An exposed methionine marks one edge of a greasy patch on the target, a STAS domain-containing protein from Endozoicomonas. Leucines and valines fill out the patch, flanked by serines and positively charged side chains. The binder is a helical miniprotein of 92 residues.

Target sequence: MDYSTYQSNDCHVVELHDDFDSGTVNDIKGYFEGLIEDGAGDVLIDMSEMGEIDSSGVGALVFLYKRLRMNSRNLGLLGVNGQADELLTMLRISQAIKQYESIEEYLGKH

Starting binder: MSEEKEYVEREYATLRGILEKTLKYVKRAESSGSSKVKSLIDLLFEVVDLAEDEIEEMRKQVEKGLISEEKVEKAEALLKAAKRLLEKVRSQ

The two are predicted to dock like this:
């Protein structure tokens, strides 16, 4: 799976550049586990350049969300659009895992 | 109502909305018997997993007196109903 990572302030940012589905999720789960083990800082998943998402992708987001919550860390989604926006909104997941237009918006609220 | 209590009440409303929406979709899937909803069933299992985490957080807020035990018990009942129907639909 094609993705990029960087840190901004105390936040870990993951930029997804591919579909986020059963064919790609396993490639990034190890990295997510590493973020969890870090034990500090919020995590932002940038979905602005992401393709489509399925139940495997949603499951990975939920897994990350739950593990971060165990340590009082937040998960935010950046630039959610298209099919992903429709899916996450339909299931009301967007009411629990919050969405932001940009990292600047996230940092301004946190 | 304190700002902290008001925040917790809004988070509870979010949780209730998720659970009610989930139950609605599961009942639709059960009554229709449509194979077209199989991908939706997979998604709904992920939503249930999220809701379980949110309910656990709400239990901590009950201990702090920020939300009633009765409200959390209602959310748990919705979760159990959704899980039971999801398992039934999956086994068909």
């Amino acid at each position: 799976m094609d993705y990029s990572t960087y840190q901004s302030n105390d936040c870990h940012v993951v930029e997804l550049h591919d579909d986020f589905d059963s064919g790609t999720v396993n490639d990034i789960k190890g990295y997510f586990e590493g973020l969890i083990e870090d034990g500090a800082g919020d995590v932002l998943i940038d979905m602005s350049e992401m393709g489509e998402i399925d139940s495997s992708g949603v499951g990975a987001l939920v897994f990350l969300y739950k593990r971060l919550r165990m340590n009082s860390r937040n998960l935010g989604l950046l630039g959610v659009n298209g099919q992903a926006d429709e899916l996450l909104t339909m299931l009301r997941i967007s009411q629990a895992i919050k969405q932001y237009e940009s990292i600047e918006e996230y940092l301004g609220k946190h | 109502m304190s700002e902290e209590k008001e925040y917790v009440e809004r988070e509870y409303a979010t949780l209730r909305g998720i659970l009610e929406k989930t139950l609605k979709y599961v009942k639709r899937a059960e009554s229709s018997g449509s194979s077209k909803v199989k991908s939706l069933i997979d998604l709904l299992f992920e939503v249930v997993d999220l809701a379980e985490d949110e309910i656990e957080e709400m239990r901590k807020q009950v201990e702090k007196g920020l939300i009633s035990e009765e409200k959390v018990e209602k959310a748990e009942a919705l979760l159990k109903a959704a899980k039971r129907l999801l398992e039934k639909v999956r086994s068909q």

All structures and binding effects here are computed predictions, with no experimental measurements behind them. Each mutant is built on, and compared with, the best design so far, called the parent.

What does D42->E do in the binder's second helix, where D42 only grazes target S55? Result: the mutant ranks lower, and its position on the target becomes uncertain. The charge is unchanged, so the extra length may be the problem.

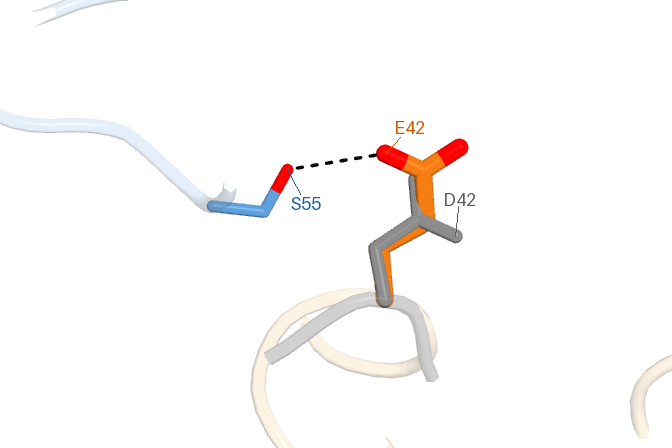
D42->E near target S55, with the old side chain gray, the new one orange and target residues blue. Only one of the repeated predictions is pictured each time, with dashes for its possible hydrogen bonds; the discussion ignores those that don't recur across predictions.

How about L40->Y, in the same helix, where the leucine brushes target M90? Result: this is computed to be unfavorable, with no reliable placement of the binder. So faint a contact explains little.

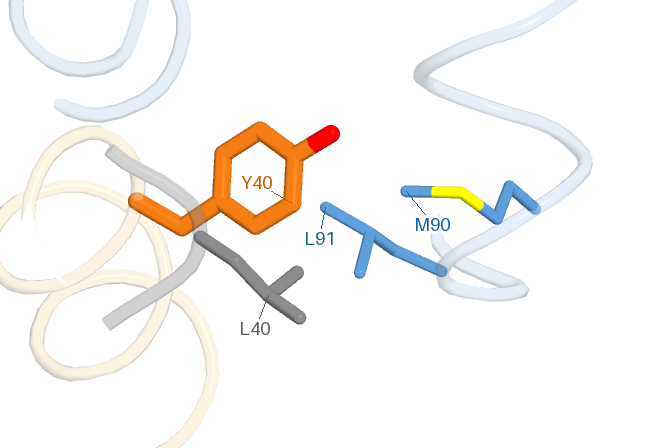
L40->Y overlaid on the parent's pose, with target M90 and L91.

What happens with K21->A in the first helix, where the lysine lies against the target's equally positive R92? Result: the mutant is predicted to bind far more tightly and becomes the parent. A21 nestles against target L91 and R92, and the binder shifts, its E11 forming a salt bridge with target R69. Relief of charge repulsion is the likely reason, perhaps helped by the smaller side chain.

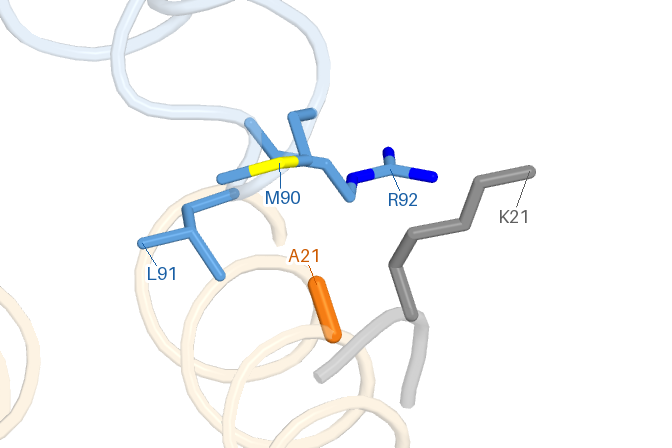
K21->A with target M90, L91 and R92.

What about Y7->K, Y25->F, E46->N and Q61->G together? Binder Y7 skims target R69, Y25 rests on M90 and L91, E46 on V62 and F63, and Q61 makes no lasting contact. Result: the set ranks lower. N46 hydrogen-bonds to the target's S55 backbone, but F25 loses L91, and the binder moves, giving up the E11 salt bridge and A21's contact with L91. Those losses may outweigh the new bond.

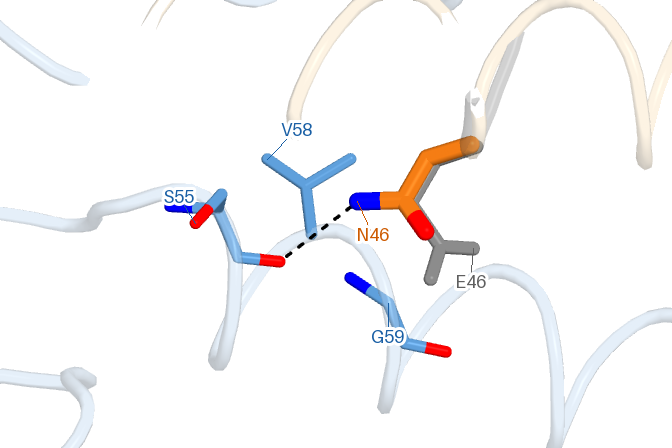
E46->N with target S55, V58 and G59, the parent overlaid on the new pose.

How do E11->Q and L43->F fare, when E11 pairs with target R69 and L43 sits on S55, V58 and L91? Result: predicted binding is far weaker, and no convincing complex emerges. The lost charge or the fit of the new ring could be responsible.

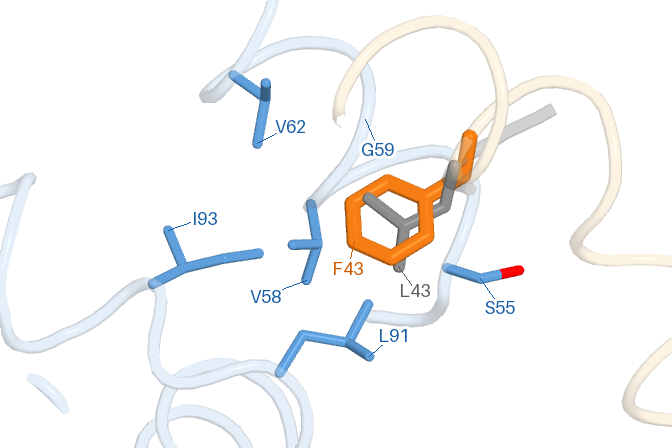
L43->F overlaid on the parent's pose, with target S55, V58, G59, V62, L91 and I93.

And V47->K with E54->Q, where the binder's valine touches target V62 and its glutamate pairs with R69? Result: the pair ranks far lower, with no dependable pose. Pushing a lysine's charge into the greasy patch is a plausible cost, though the salt bridge goes too.

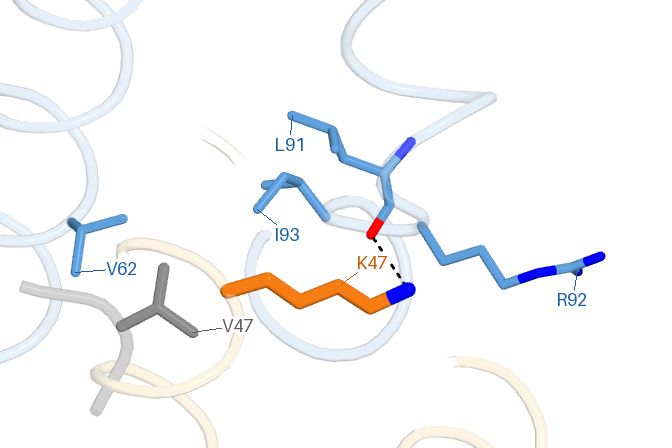
V47->K with target V62, L91, R92 and I93.

What comes of E11->D, L43->Y, E46->N and E54->M? Binder E11 and E54 both pair with target R69, L43 sits on S55, V58 and L91, and E46 on V62 and F63. Result: the combination is computed to be favorable and becomes the parent. Y43 extends its reach to target D54 and L87, N46 hydrogen-bonds to the S55 backbone, M54 meets A96, and D11 has no regular partner. As the binder shifts, its Y25 bonds to the M90 backbone. Broader packing and backbone hydrogen bonds may compensate for the lost salt bridges, but no mutation can be credited alone.

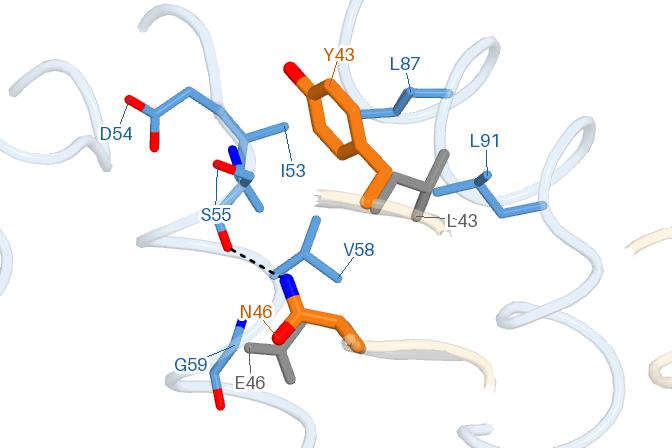
L43->Y and E46->N with target I53, D54, S55, V58, G59, L87 and L91, the parent overlaid on the new pose.

What follows from G17->E, I18->N, Y43->K and N46->Y? Binder G17 grazes target R92 and I18 leans on it, while Y43 and N46 make the contacts just described. Result: the mutant is predicted to bind far more weakly and finds no clear position. Swapping nonpolar packing at 18 and 43 for polar groups is one likely cause.

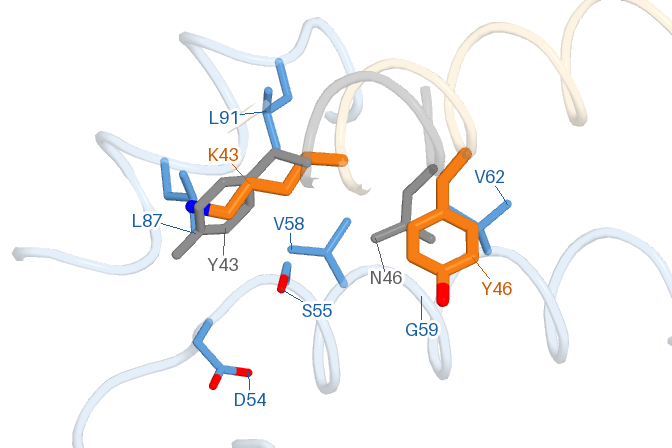
Y43->K and N46->Y with target D54, S55, V58, G59, V62, L87 and L91.

Where do Y12->Q, T14->I, D53->S and E56->R lead? Binder T14 touches target Q95, D53 touches K66 and pairs with R69, and Y12 and E56 have no consistent target contact. Result: the mutant ranks far lower, its docking uncertain. The contacts cannot single out a cause.

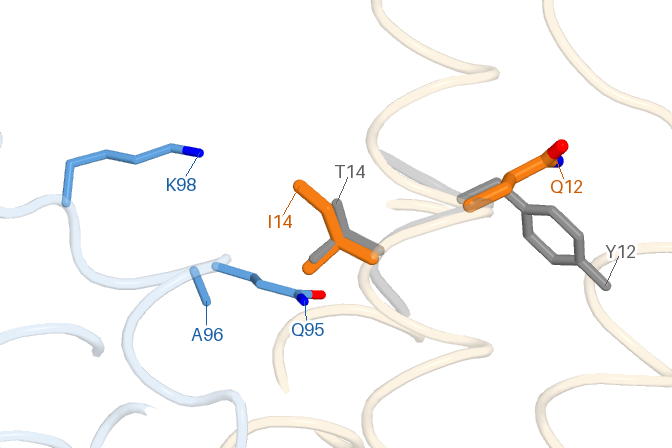
T14->I and Y12->Q overlaid on the parent's pose, with target Q95, A96 and K98.

What about Y25->F and N46->D, at residues that hydrogen-bond to the target backbone at M90 and S55 respectively? Result: this is computed to be very unfavorable, leaving no trustworthy pose. Phenylalanine lacks the hydroxyl and aspartate lacks the amide's hydrogen-bond donor, so both bonds may be lost at once.

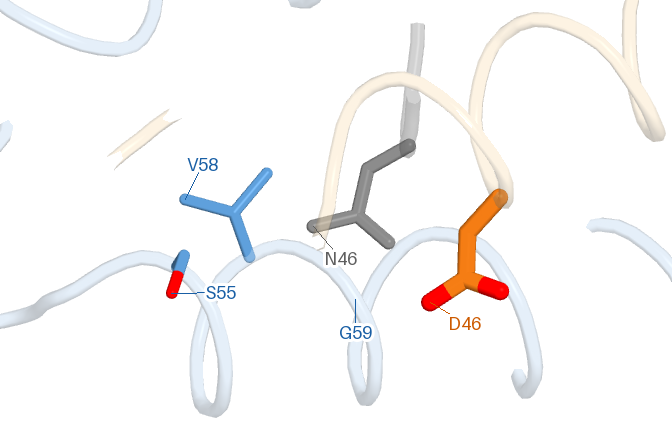
N46->D with target S55, V58 and G59.

How does the binder take Y25->L and Y43->N, where the first tyrosine holds target M90 and the second spans D54, S55, V58, L87 and L91? Result: it ranks far lower and cannot be placed reliably. The smaller side chains probably cover too little of the nonpolar surface.

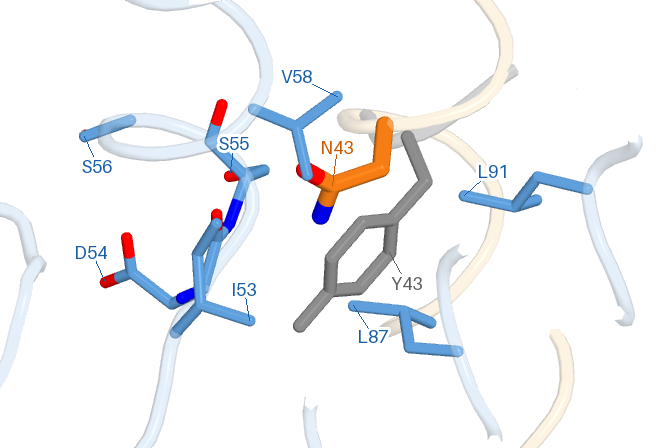
Y43->N overlaid on the parent's pose, with target I53, D54, S55, S56, V58, L87 and L91.

What do T14->I and D53->S do by themselves, with T14 on target Q95 and D53 against K66 and R69? Result: the mutant is predicted to bind more tightly and becomes the parent. I14 keeps Q95 and S53 keeps K66, but the salt bridges from binder positions 49 and 53 disappear, so the contacts do not explain the gain. The earlier setback with these mutations evidently involved Y12->Q, E56->R or both.

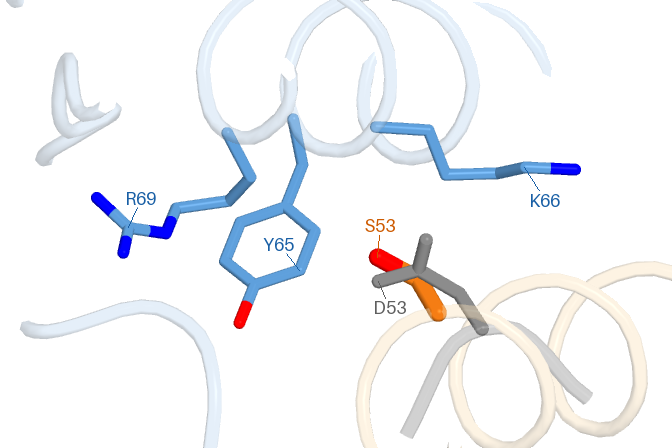
D53->S with target Y65, K66 and R69.

What is the effect of I14->E and I18->S, where the isoleucines rest on target Q95 and R92 respectively? Result: the pair is computed to be strongly unfavorable. E14 still meets Q95, but S18 only skims L91, R92 and Q95, and binder V47 loses target I93. This face of the first helix seems to need nonpolar bulk.

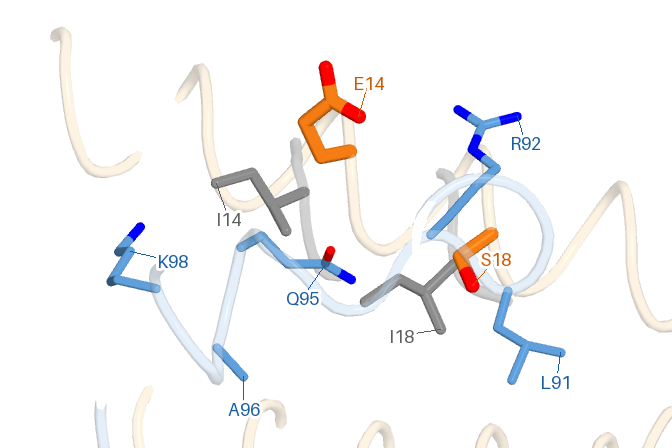
I14->E and I18->S with target L91, R92, Q95, A96 and K98.

How about N46->F and E57->D, when N46 bonds to the target's S55 backbone and E57 pairs with R69? Result: the ranking is about the same, and the parent stays. F46 lies on S55 and G59, and D57 keeps the salt bridge. Ring packing over the glycine may stand in for the hydrogen bond.

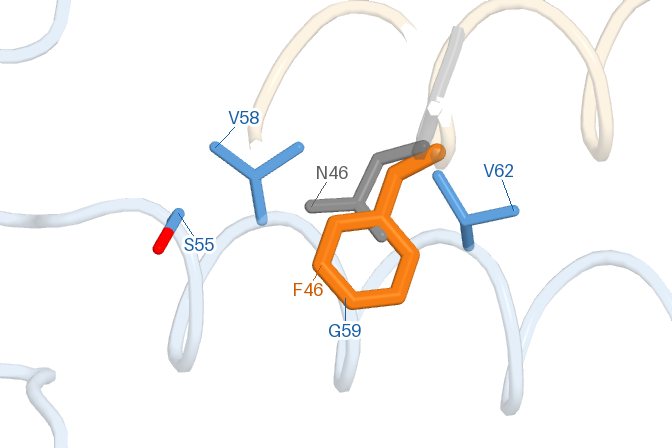
N46->F with target S55, V58, G59 and V62.

What happens with Y7->K in the first helix and S35->V in a loop, neither old residue touching the target consistently? Result: the mutant ranks higher and becomes the parent. V35 only brushes target S55, and K7 sits near the like-charged R69, so neither contact explains it. The gain may come from a shift in pose that pairs binder D11 with R69 and brings I18 onto I93 and A21 onto L91, although Y25 loses its backbone bond.

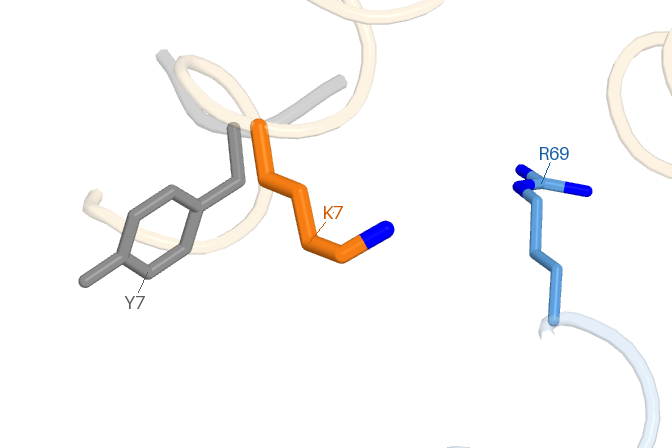
Y7->K with target R69, the parent overlaid on the new pose.

What does V47->F do, where the valine now just reaches target V62? Result: predicted binding is far weaker, with no settled pose. The ring probably overcrowds a space that suits a small side chain.

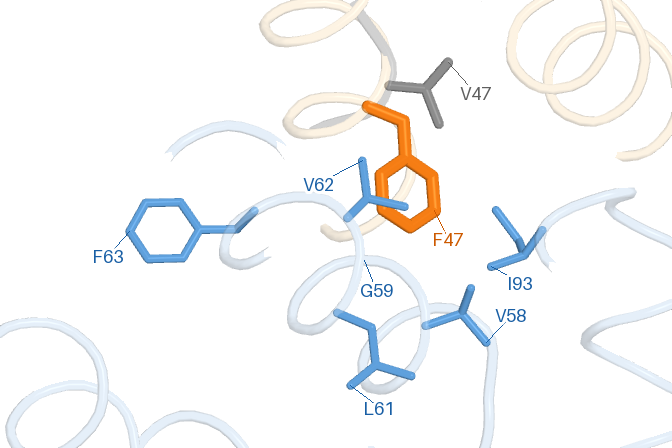
V47->F overlaid on the parent's pose, with target V58, G59, L61, V62, F63 and I93.

And Y43->L with N46->E, restoring the starting residues? Y43 covers target S55, V58 and L91, while N46 touches V62 and now bonds to the G59 backbone. Result: the mutant ranks lower. Both positions keep their packing partners, but the backbone bond goes, as does one from binder S39 to target D54, which may account for the drop.

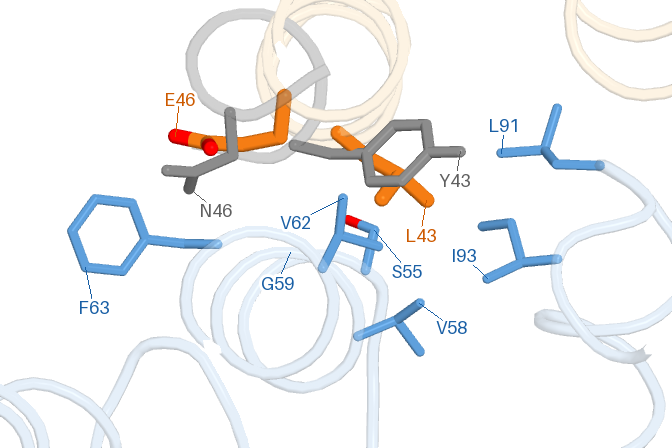
Y43->L and N46->E with target S55, V58, G59, V62, F63, L91 and I93.

The best design carries Y7->K, E11->D, T14->I, K21->A, S35->V, L43->Y, E46->N, D53->S and E54->M. It ranks far higher than the start, and its interface is predicted with confidence.

Final binder: MSEEKEKVERDYAILRGILEATLKYVKRAESSGSVKVKSLIDYLFNVVDLAESMIEEMRKQVEKGLISEEKVEKAEALLKAAKRLLEKVRSQ

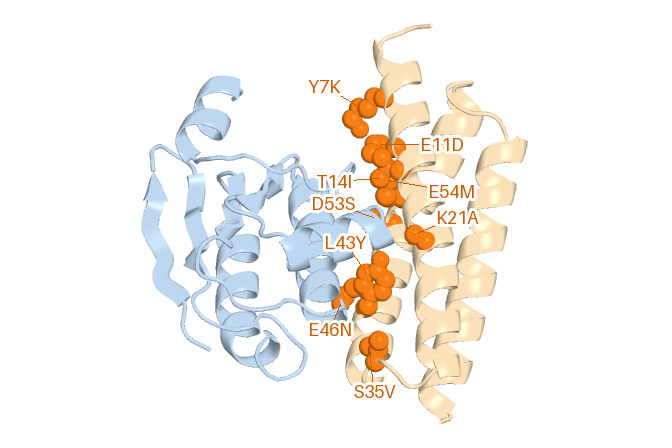
The final complex, with the target pale blue, the binder pale orange and side chains that differ from the start as orange spheres.

For this target, the predictions favor a mostly uncharged center. The clearest lesson is a small, neutral residue at binder position 21, beside target L91 and R92. Around it, they favor isoleucines at 14 and 18 against Q95, A96 and I93, and tyrosines at 25 and 43 over S55, V58, M90 and L91, though these were changed only in combinations. Position 46 suits asparagine near G59, with phenylalanine apparently tolerated, and L50 covers V62 and Y65.

At the rim, binder S39 and D42 hydrogen-bond to target D54 and S56, while D11, D49 and E57 pair with K66 and R69. Salt bridges are not all needed, since favored designs drop those at 53 and 54. The predictions argue against lysine at 21, bulky or charged residues at 47, polar replacements at 18 and 43, and lengthening D42 or enlarging L40.